Client: My target is a toxin from Coriobacteriales, or possibly one domain of it: MVKVHDRVTKRHPELSVAGIRRAWDNRVAMALRETSEQDFYIAIGFDDRGRELEMVSVVEDDGTILIFHAMTPPSKKTLFELGIRGGSR

My starting nanobody is: DVQLQASGGGSVQAGGSLRLSCVASQNIDDFVLMGWYRQVPGSQRERVALISDGDAKYAGSVEGRFTISRDNAKNSIYLQMNNLKPEDSAVYYCRAMDKDSYWGQGTQVTVSS

Modelled complex:
């Protein structure tokens, strides 16, 4: 099960649960963030409007994937962390 | 800069109780998730409890014995630990999470048989 935390869309009302879920389901990049955070993932995907989203999720103890952070556009730190930051700029 | 200060550790006999506290330097409403982790020497930190607003999740080994809670007015989360066992002995760390993680200093819990 994939859930989007209510605070995500409250903090970013321009995003929708459906759009975030689409971006997650069609991730173009994903990584486990740190060894001590084995259940945290950072990811990049595109929503239904073509916006590039960064997302962070946790795997809960029941196996649910909870997306508790999403924003557009991705931060430069996130793009660098995932190795998809282009050097063309 | 986020600072978390954990306290309440100590020594207790098996079957006893302890209450851990973690005070944040800022409003804990800023964090989507907060939790307690523990670590024994030579192992990675393991998640003990996670709280999101009023929804709490627990590791199976502590469910029914430990309760995580939050008090926004005091910028604090707590871990009530009941029916403690020697295998609960560890350094306990609180954690606050938005998109990044912030960790508190550890507080030692020692449970003797």

How does it sit?

Consultant: The structures and all effects on binding are computed, not measured. Numbering is sequential along each chain, not an antibody scheme.

The binder's CDR1 hydrogen-bonds through its backbone to target Arg7 and Arg11, while its Val32 and Leu33 rest on target Phe68. CDR2 reaches target His5, Arg7 and Glu60, and framework Arg47 pairs with target Asp39 and Asp61. CDR3 covers target Phe40 and forms salt bridges with target Arg33, Glu37, Glu54 and Lys77.

Client: Take Asp29 to Asn with Ser101 to Leu. Asp29 binds target Arg7 and Arg11, and Ser101 grazes target Glu37 and Phe40. Stronger or weaker?

Consultant: Far weaker, by prediction, with no reliable pose. Losing the charge that pairs with Arg7 could matter, as could leucine's bulk.

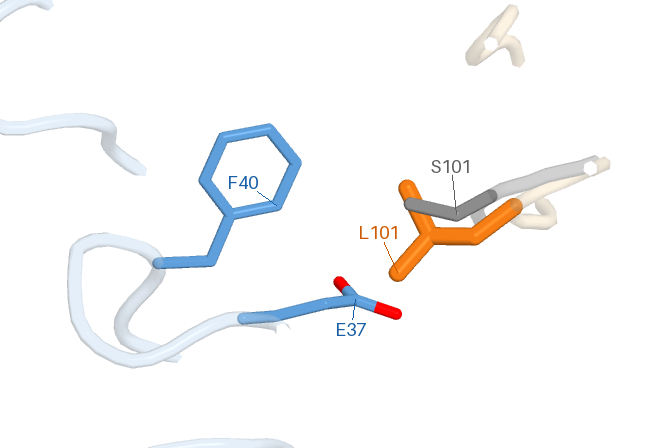
Ser101 to Leu overlaid on the earlier pose near target Glu37 and Phe40, with the old side chain gray, the new orange and target residues blue. Each close-up shows one of several predicted models, with close polar atoms joined by dashes; some don't hold up in repeat predictions, and the text doesn't count them.

Client: Asp98 lightly touches target Phe68 and His69. Does Asp98 to Thr hurt?

Consultant: No, predicted binding is essentially unchanged. Threonine brushes target Phe40 and Phe68, and binder Asp30 loses its hydrogen bond. The charge at 98 seems dispensable, but the starting design stays.

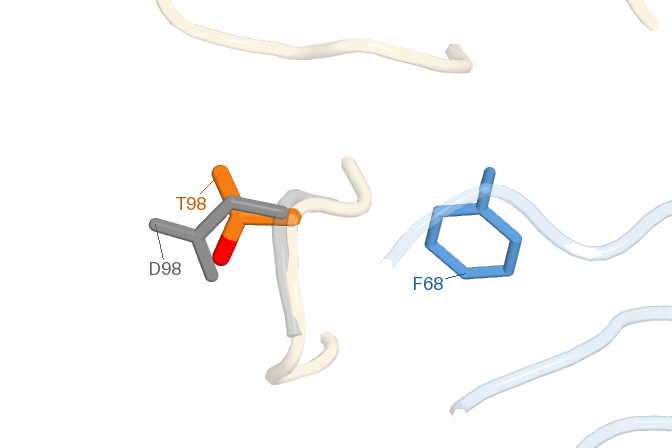
Asp98 to Thr beside target Phe68.

Client: Ala59 grazes target Asp61, Arg95 contacts target Glu37 and Phe40, and Asp100 pairs with target Arg33 and Lys77. Is combining Ala59 to Pro, Arg95 to Lys and Asp100 to Asn harmful?

Consultant: Yes, likely very harmful: no dependable complex is predicted. Asparagine cannot keep those salt bridges, though any of the three could be responsible.

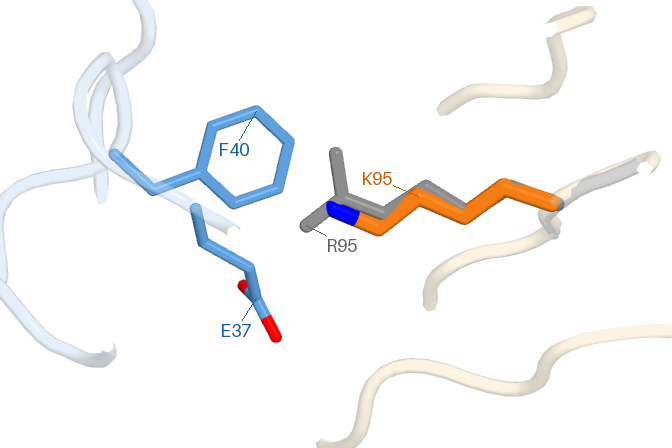
Arg95 to Lys overlaid on the earlier pose, near target Glu37 and Phe40.

Client: Ser52 hydrogen-bonds to target His5, Tyr58 skims target Asp61, and Asp100 has its salt bridges. Would Ser52 to Asp, Tyr58 to Thr and Asp100 to Thr be preferred?

Consultant: No, the starting design is predicted to bind far better, and this one finds no convincing pose. Again position 100 loses its charge, a plausible but unisolated cause.

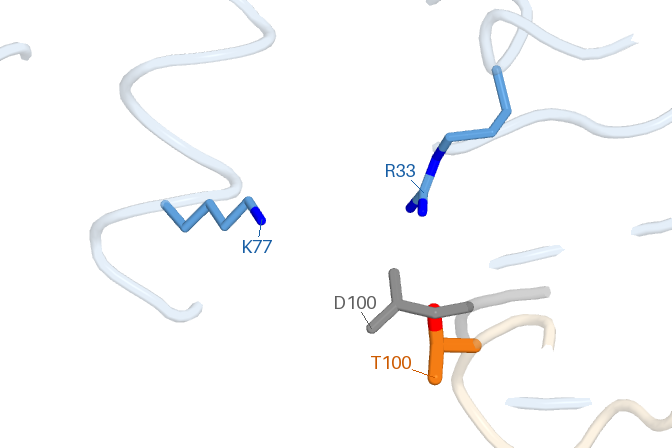
Asp100 to Thr near target Arg33 and Lys77.

Client: Phe31's backbone bonds to target Arg7. Does binding rise after Phe31 to Tyr with Asp100 to Glu?

Consultant: No, the prediction stays flat, so neither is kept. Tyr31 only brushes Arg7, and Glu100 holds target Lys77 but not Arg33. New salt bridges, from binder Lys57 to target Asp62 and binder Asp98 to target Arg11, may compensate.

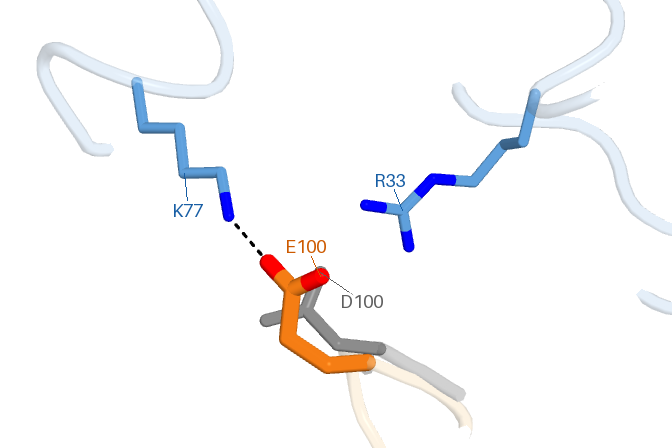
Asp100 to Glu near target Arg33 and Lys77.

Client: Asp55 has no steady target contact. Could you tell me whether Asp55 to Arg hurts?

Consultant: Yes, it likely hurts badly, leaving the predicted pose uncertain. The contacts don't explain why.

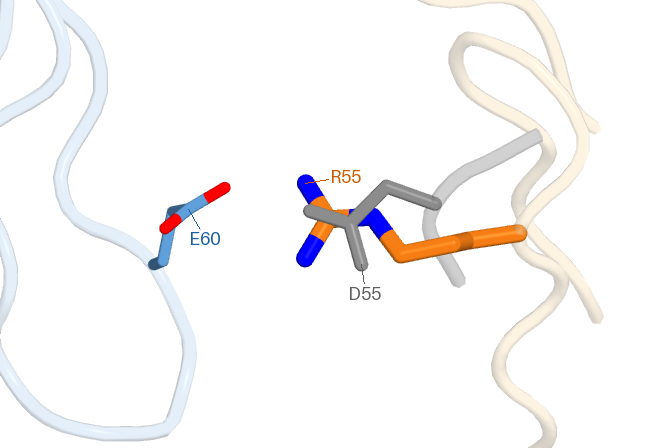
Asp55 to Arg near target Glu60.

Client: Ser101 just reaches target Glu37 and Phe40. Is Ser101 to His stronger or weaker?

Consultant: Much weaker in the model, without a trustworthy pose. The ring may be hard to accommodate here.

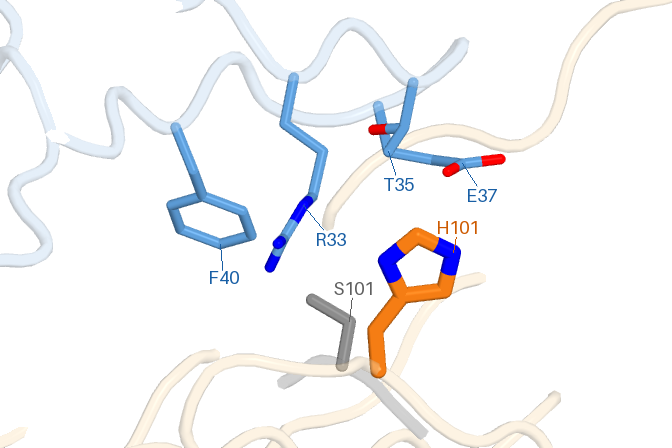
Ser101 to His near target Arg33, Glu37 and Phe40.

Client: Leu33 rests on target Phe68, while Arg95 and Ser101 face target Glu37 and Phe40. Do Leu33 to Val, Arg95 to Met and Ser101 to Val hurt?

Consultant: Yes, predicted binding drops sharply, and no clear pose emerges. Methionine cannot form arginine's salt bridge and valine shortens the reach toward Phe68, but the effects are inseparable.

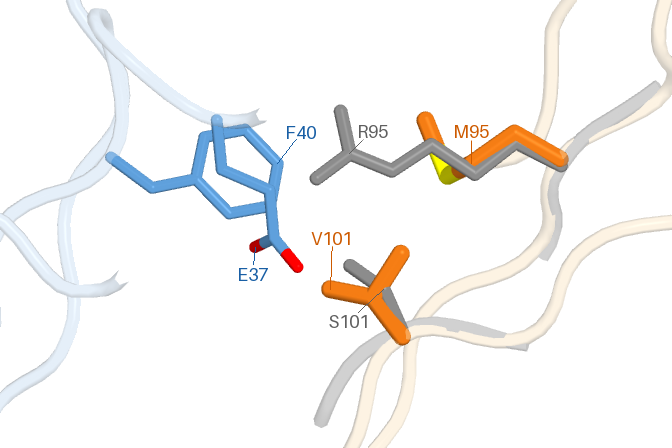
Arg95 to Met and Ser101 to Val overlaid on the earlier pose, near target Glu37 and Phe40.

Client: Asp30's backbone bonds to target Arg11, Tyr58 skims target Asp61, and Lys99 contacts target Arg33, Glu54, His69 and Ser75. Are Asp30 to Ser, Tyr58 to Ala and Lys99 to Arg likely harmful together?

Consultant: No, likely beneficial, and this becomes the best design so far. Ser30 and Ala58 keep the old contacts, though binder Asp29 loses its salt bridge. Arg99 pairs with both target Glu54 and Glu81 and hydrogen-bonds to target Thr78, despite the nearby positive Arg33 and Lys77. Its broad charged tip plausibly helps, but no design isolates it.

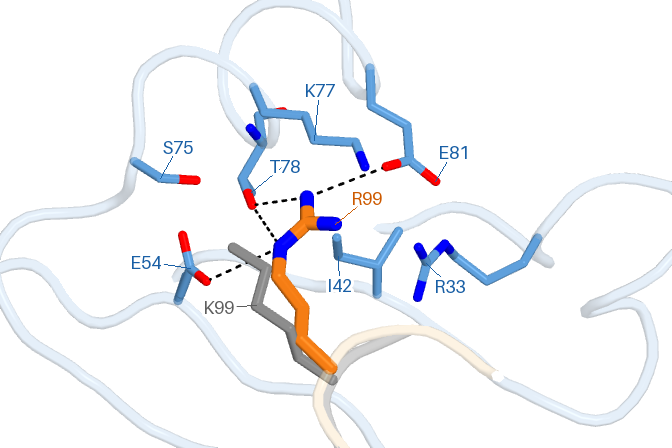
Lys99 to Arg among target Glu54, Lys77, Thr78 and Glu81.

Client: On that design, Asp55 lacks steady contacts and Ser101 grazes target Phe40. Would Asp55 to Arg with Ser101 to His be preferred?

Consultant: No, the best design so far is predicted to bind far better. The pair yields no reliable pose, echoing each mutation's earlier result.

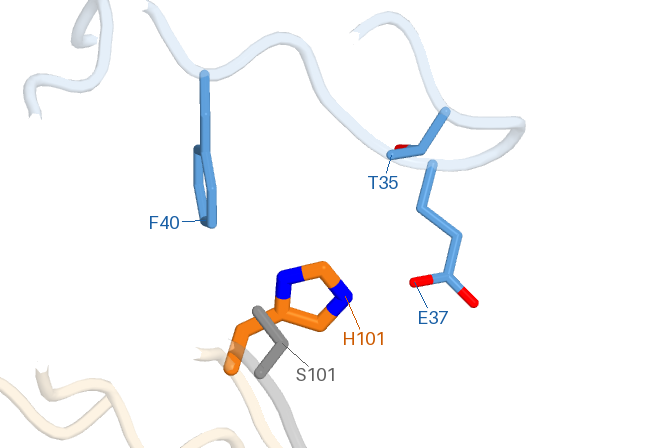
Ser101 to His near target Thr35, Glu37 and Phe40.

Client: Gly54 also lacks steady contacts. Does binding rise with Gly54 to Asp, Asp55 to Arg and Ser101 to His?

Consultant: No, predicted binding falls steeply, and the pose remains unresolved. An acid beside Arg55 apparently offers no rescue.

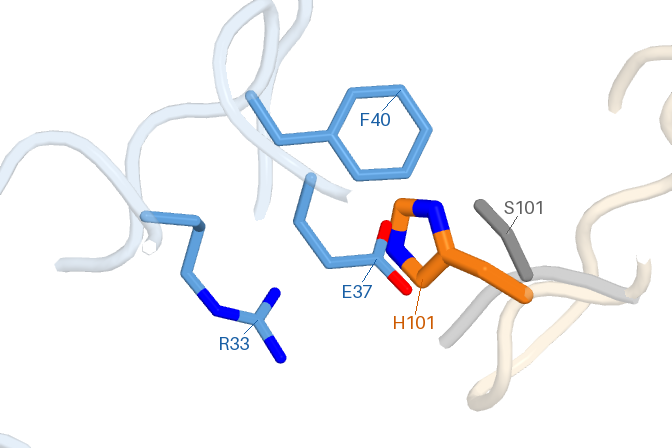
Ser101 to His overlaid on the earlier pose, near target Arg33, Glu37 and Phe40.

Client: Is Asp55 to Arg alone likely to hurt this design?

Consultant: Yes, it likely does, though a pose survives. Arg55 finds no steady partner either, so the cost may be indirect, perhaps through loop shape or overall charge.

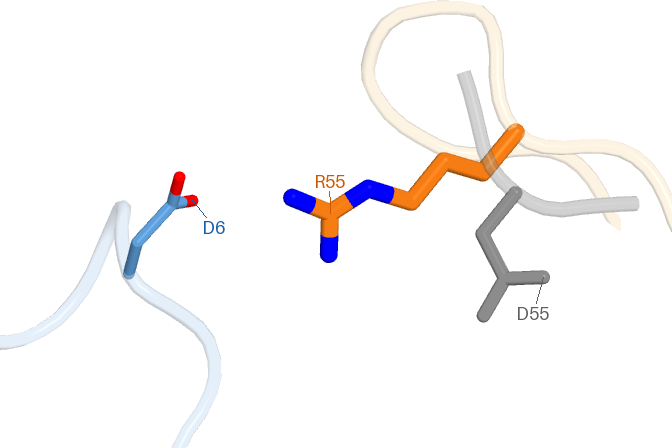
Asp55 to Arg near target Asp6.

Client: Ser52 bonds to and rests against target His5. Is Ser52 to Asp, with Asp55 to Arg and Ser101 to His, stronger or weaker?

Consultant: Neither; it is predicted to be about on par and isn't kept. Asp52 retains the hydrogen bond, Arg55 stays unpartnered, and His101 lies against target Arg33, Glu34 and Phe40. Asp52 thus offsets the other two mutations here, perhaps by restoring CDR2's charge, although Gly54 to Asp does not.

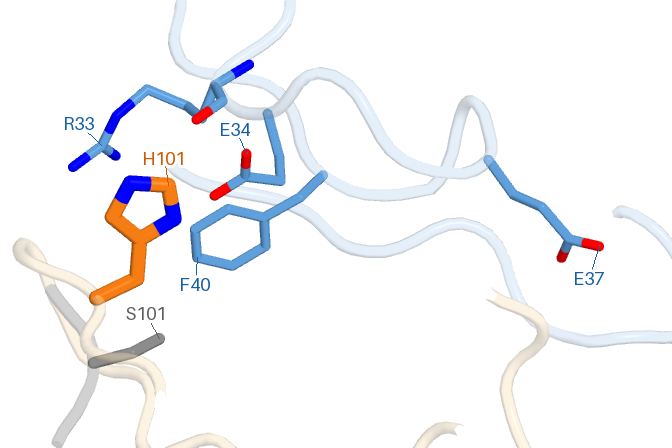
Ser101 to His among target Arg33, Glu34, Glu37 and Phe40.

Client: Val32 contacts target His5 and Phe68, while Arg95 pairs with target Glu37 and Asp39 and rests on Phe40. Do Val32 to Phe and Arg95 to Tyr hurt?

Consultant: Yes, they hurt predicted binding. Phe32 additionally reaches target Arg7, Val58 and Leu66, but the pose shifts, binder Leu33 leaves Phe68, and Tyr95 has no salt bridges. The extra packing probably cannot repay those losses.

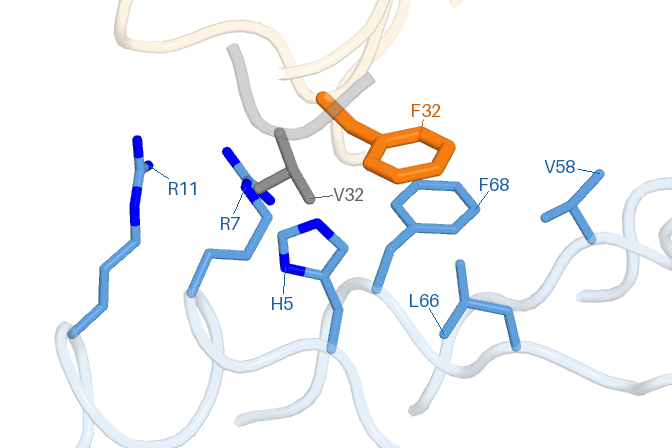
Val32 to Phe among target His5, Arg7, Val58, Leu66 and Phe68.

Client: Ser30's backbone bonds to target Arg11, and Leu50 grazes target Val58. Is Ser30 to Asp with Leu50 to Met harmful?

Consultant: No, likely beneficial, making this the best design so far. The restored Asp30 keeps the backbone bond, and Met50 brushes target Val58 and Glu60. An acid near the target's arginines may help, but the contacts barely change and don't settle the cause.

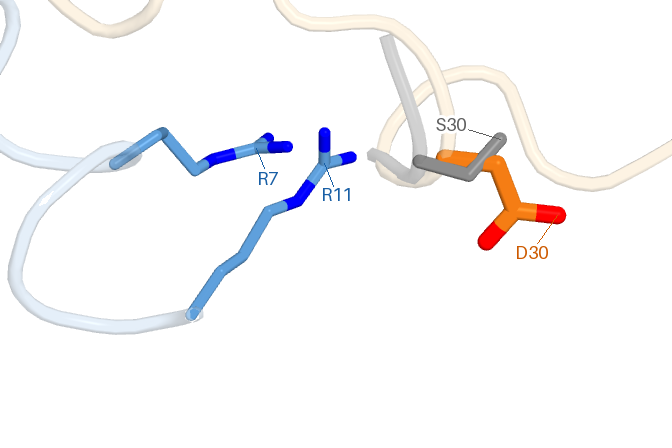
Ser30 to Asp near target Arg7 and Arg11.

Client: Ser101 now hydrogen-bonds to target Glu37, and Asp55 still has no steady partner. Would Asp55 to Arg with Ser101 to His be preferred here?

Consultant: No, the best design so far binds far better by prediction. The pair again lacks a credible pose, and displacing serine's hydrogen bonds could contribute.

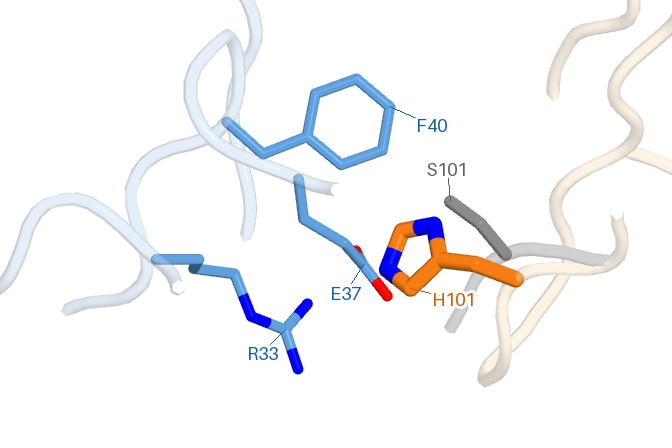
Ser101 to His overlaid on the earlier pose, near target Arg33, Glu37 and Phe40.

Client: Leu33 sits on target Phe68. Does binding rise after Leu33 to Ile?

Consultant: Yes, predicted binding rises, and the mutation is kept. Ile33 contacts both target Val58 and Phe68, so its shape probably suits this hydrophobic patch. Binder Tyr37 and Arg45 also settle against target Glu37, while binder Arg95 trades Glu37 and Phe40 for target Glu34.

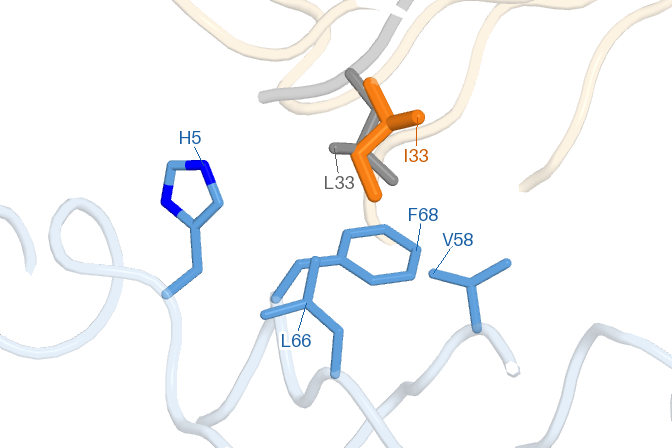
Leu33 to Ile near target Val58 and Phe68.

Client: Asp98 skims target Phe40, Val56 and Phe68. Could you say whether Asp98 to Leu hurts?

Consultant: Yes, it likely hurts. Leucine only grazes those residues and target Arg11. Since threonine is tolerated earlier, leucine's size or greasiness is a likelier cause than the lost charge.

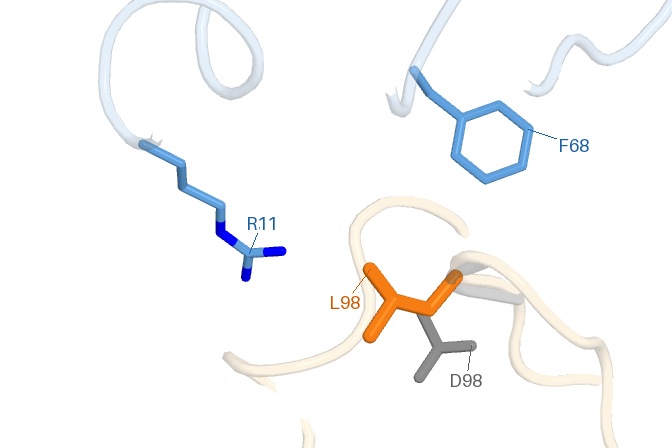
Asp98 to Leu near target Arg11 and Phe68.

Client: Ser52 bonds to target His5, and Arg99 pairs with target Glu54 and Glu81. Is Ser52 to Asp with Arg99 to Glu stronger or weaker?

Consultant: Far weaker, as modelled. Glu99 loses both salt bridges, keeping only its backbone bond to target Arg33 and packing on His69. Asp52 loses its hydrogen bond and sits near the like-charged target Glu60. The reversal at 99 probably dominates, though it isn't isolated.

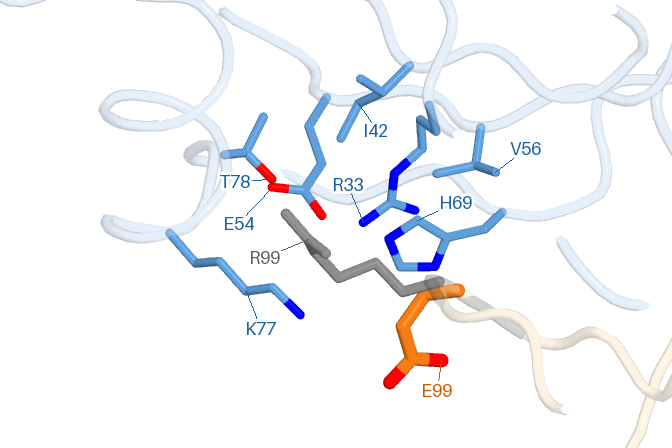
Arg99 to Glu among target Arg33, Glu54, His69 and Lys77.

Client: Which design is best overall?

Consultant: The one carrying Leu33 to Ile, Leu50 to Met, Tyr58 to Ala and Lys99 to Arg. It is predicted to bind far better than the start, with a confidently modelled interface: DVQLQASGGGSVQAGGSLRLSCVASQNIDDFVIMGWYRQVPGSQRERVAMISDGDAKAAGSVEGRFTISRDNAKNSIYLQMNNLKPEDSAVYYCRAMDRDSYWGQGTQVTVSS

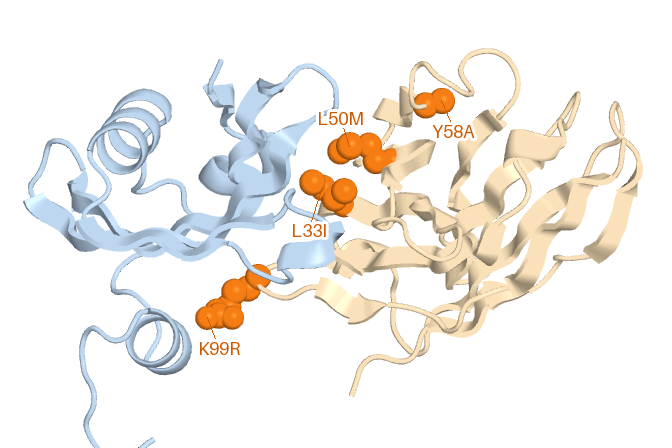
The final complex, with the target pale blue, the binder pale orange and side chains differing from the start as orange spheres.

Client: What does this target want from a binder?

Consultant: The predictions favor a modest hydrophobic core ringed by matched charges. Binder Val32, Ile33 and Met97 cover target Phe68, Val58 and Phe40, with isoleucine at 33 the one gain shown in isolation.

They favor arginine at binder 99 for target Glu54 and Glu81, and at 47 and 95 for the acids around target Asp39. Acids suit binder 29 and 53, facing target Arg7, and 100, facing target Arg33 and Lys77. Several of these preferences rest only on contacts or combined mutations.

They disfavor arginine at 55, leucine at 98, generally anything bulkier than serine at 101, and designs that remove or reverse the charges at 95, 99 or 100.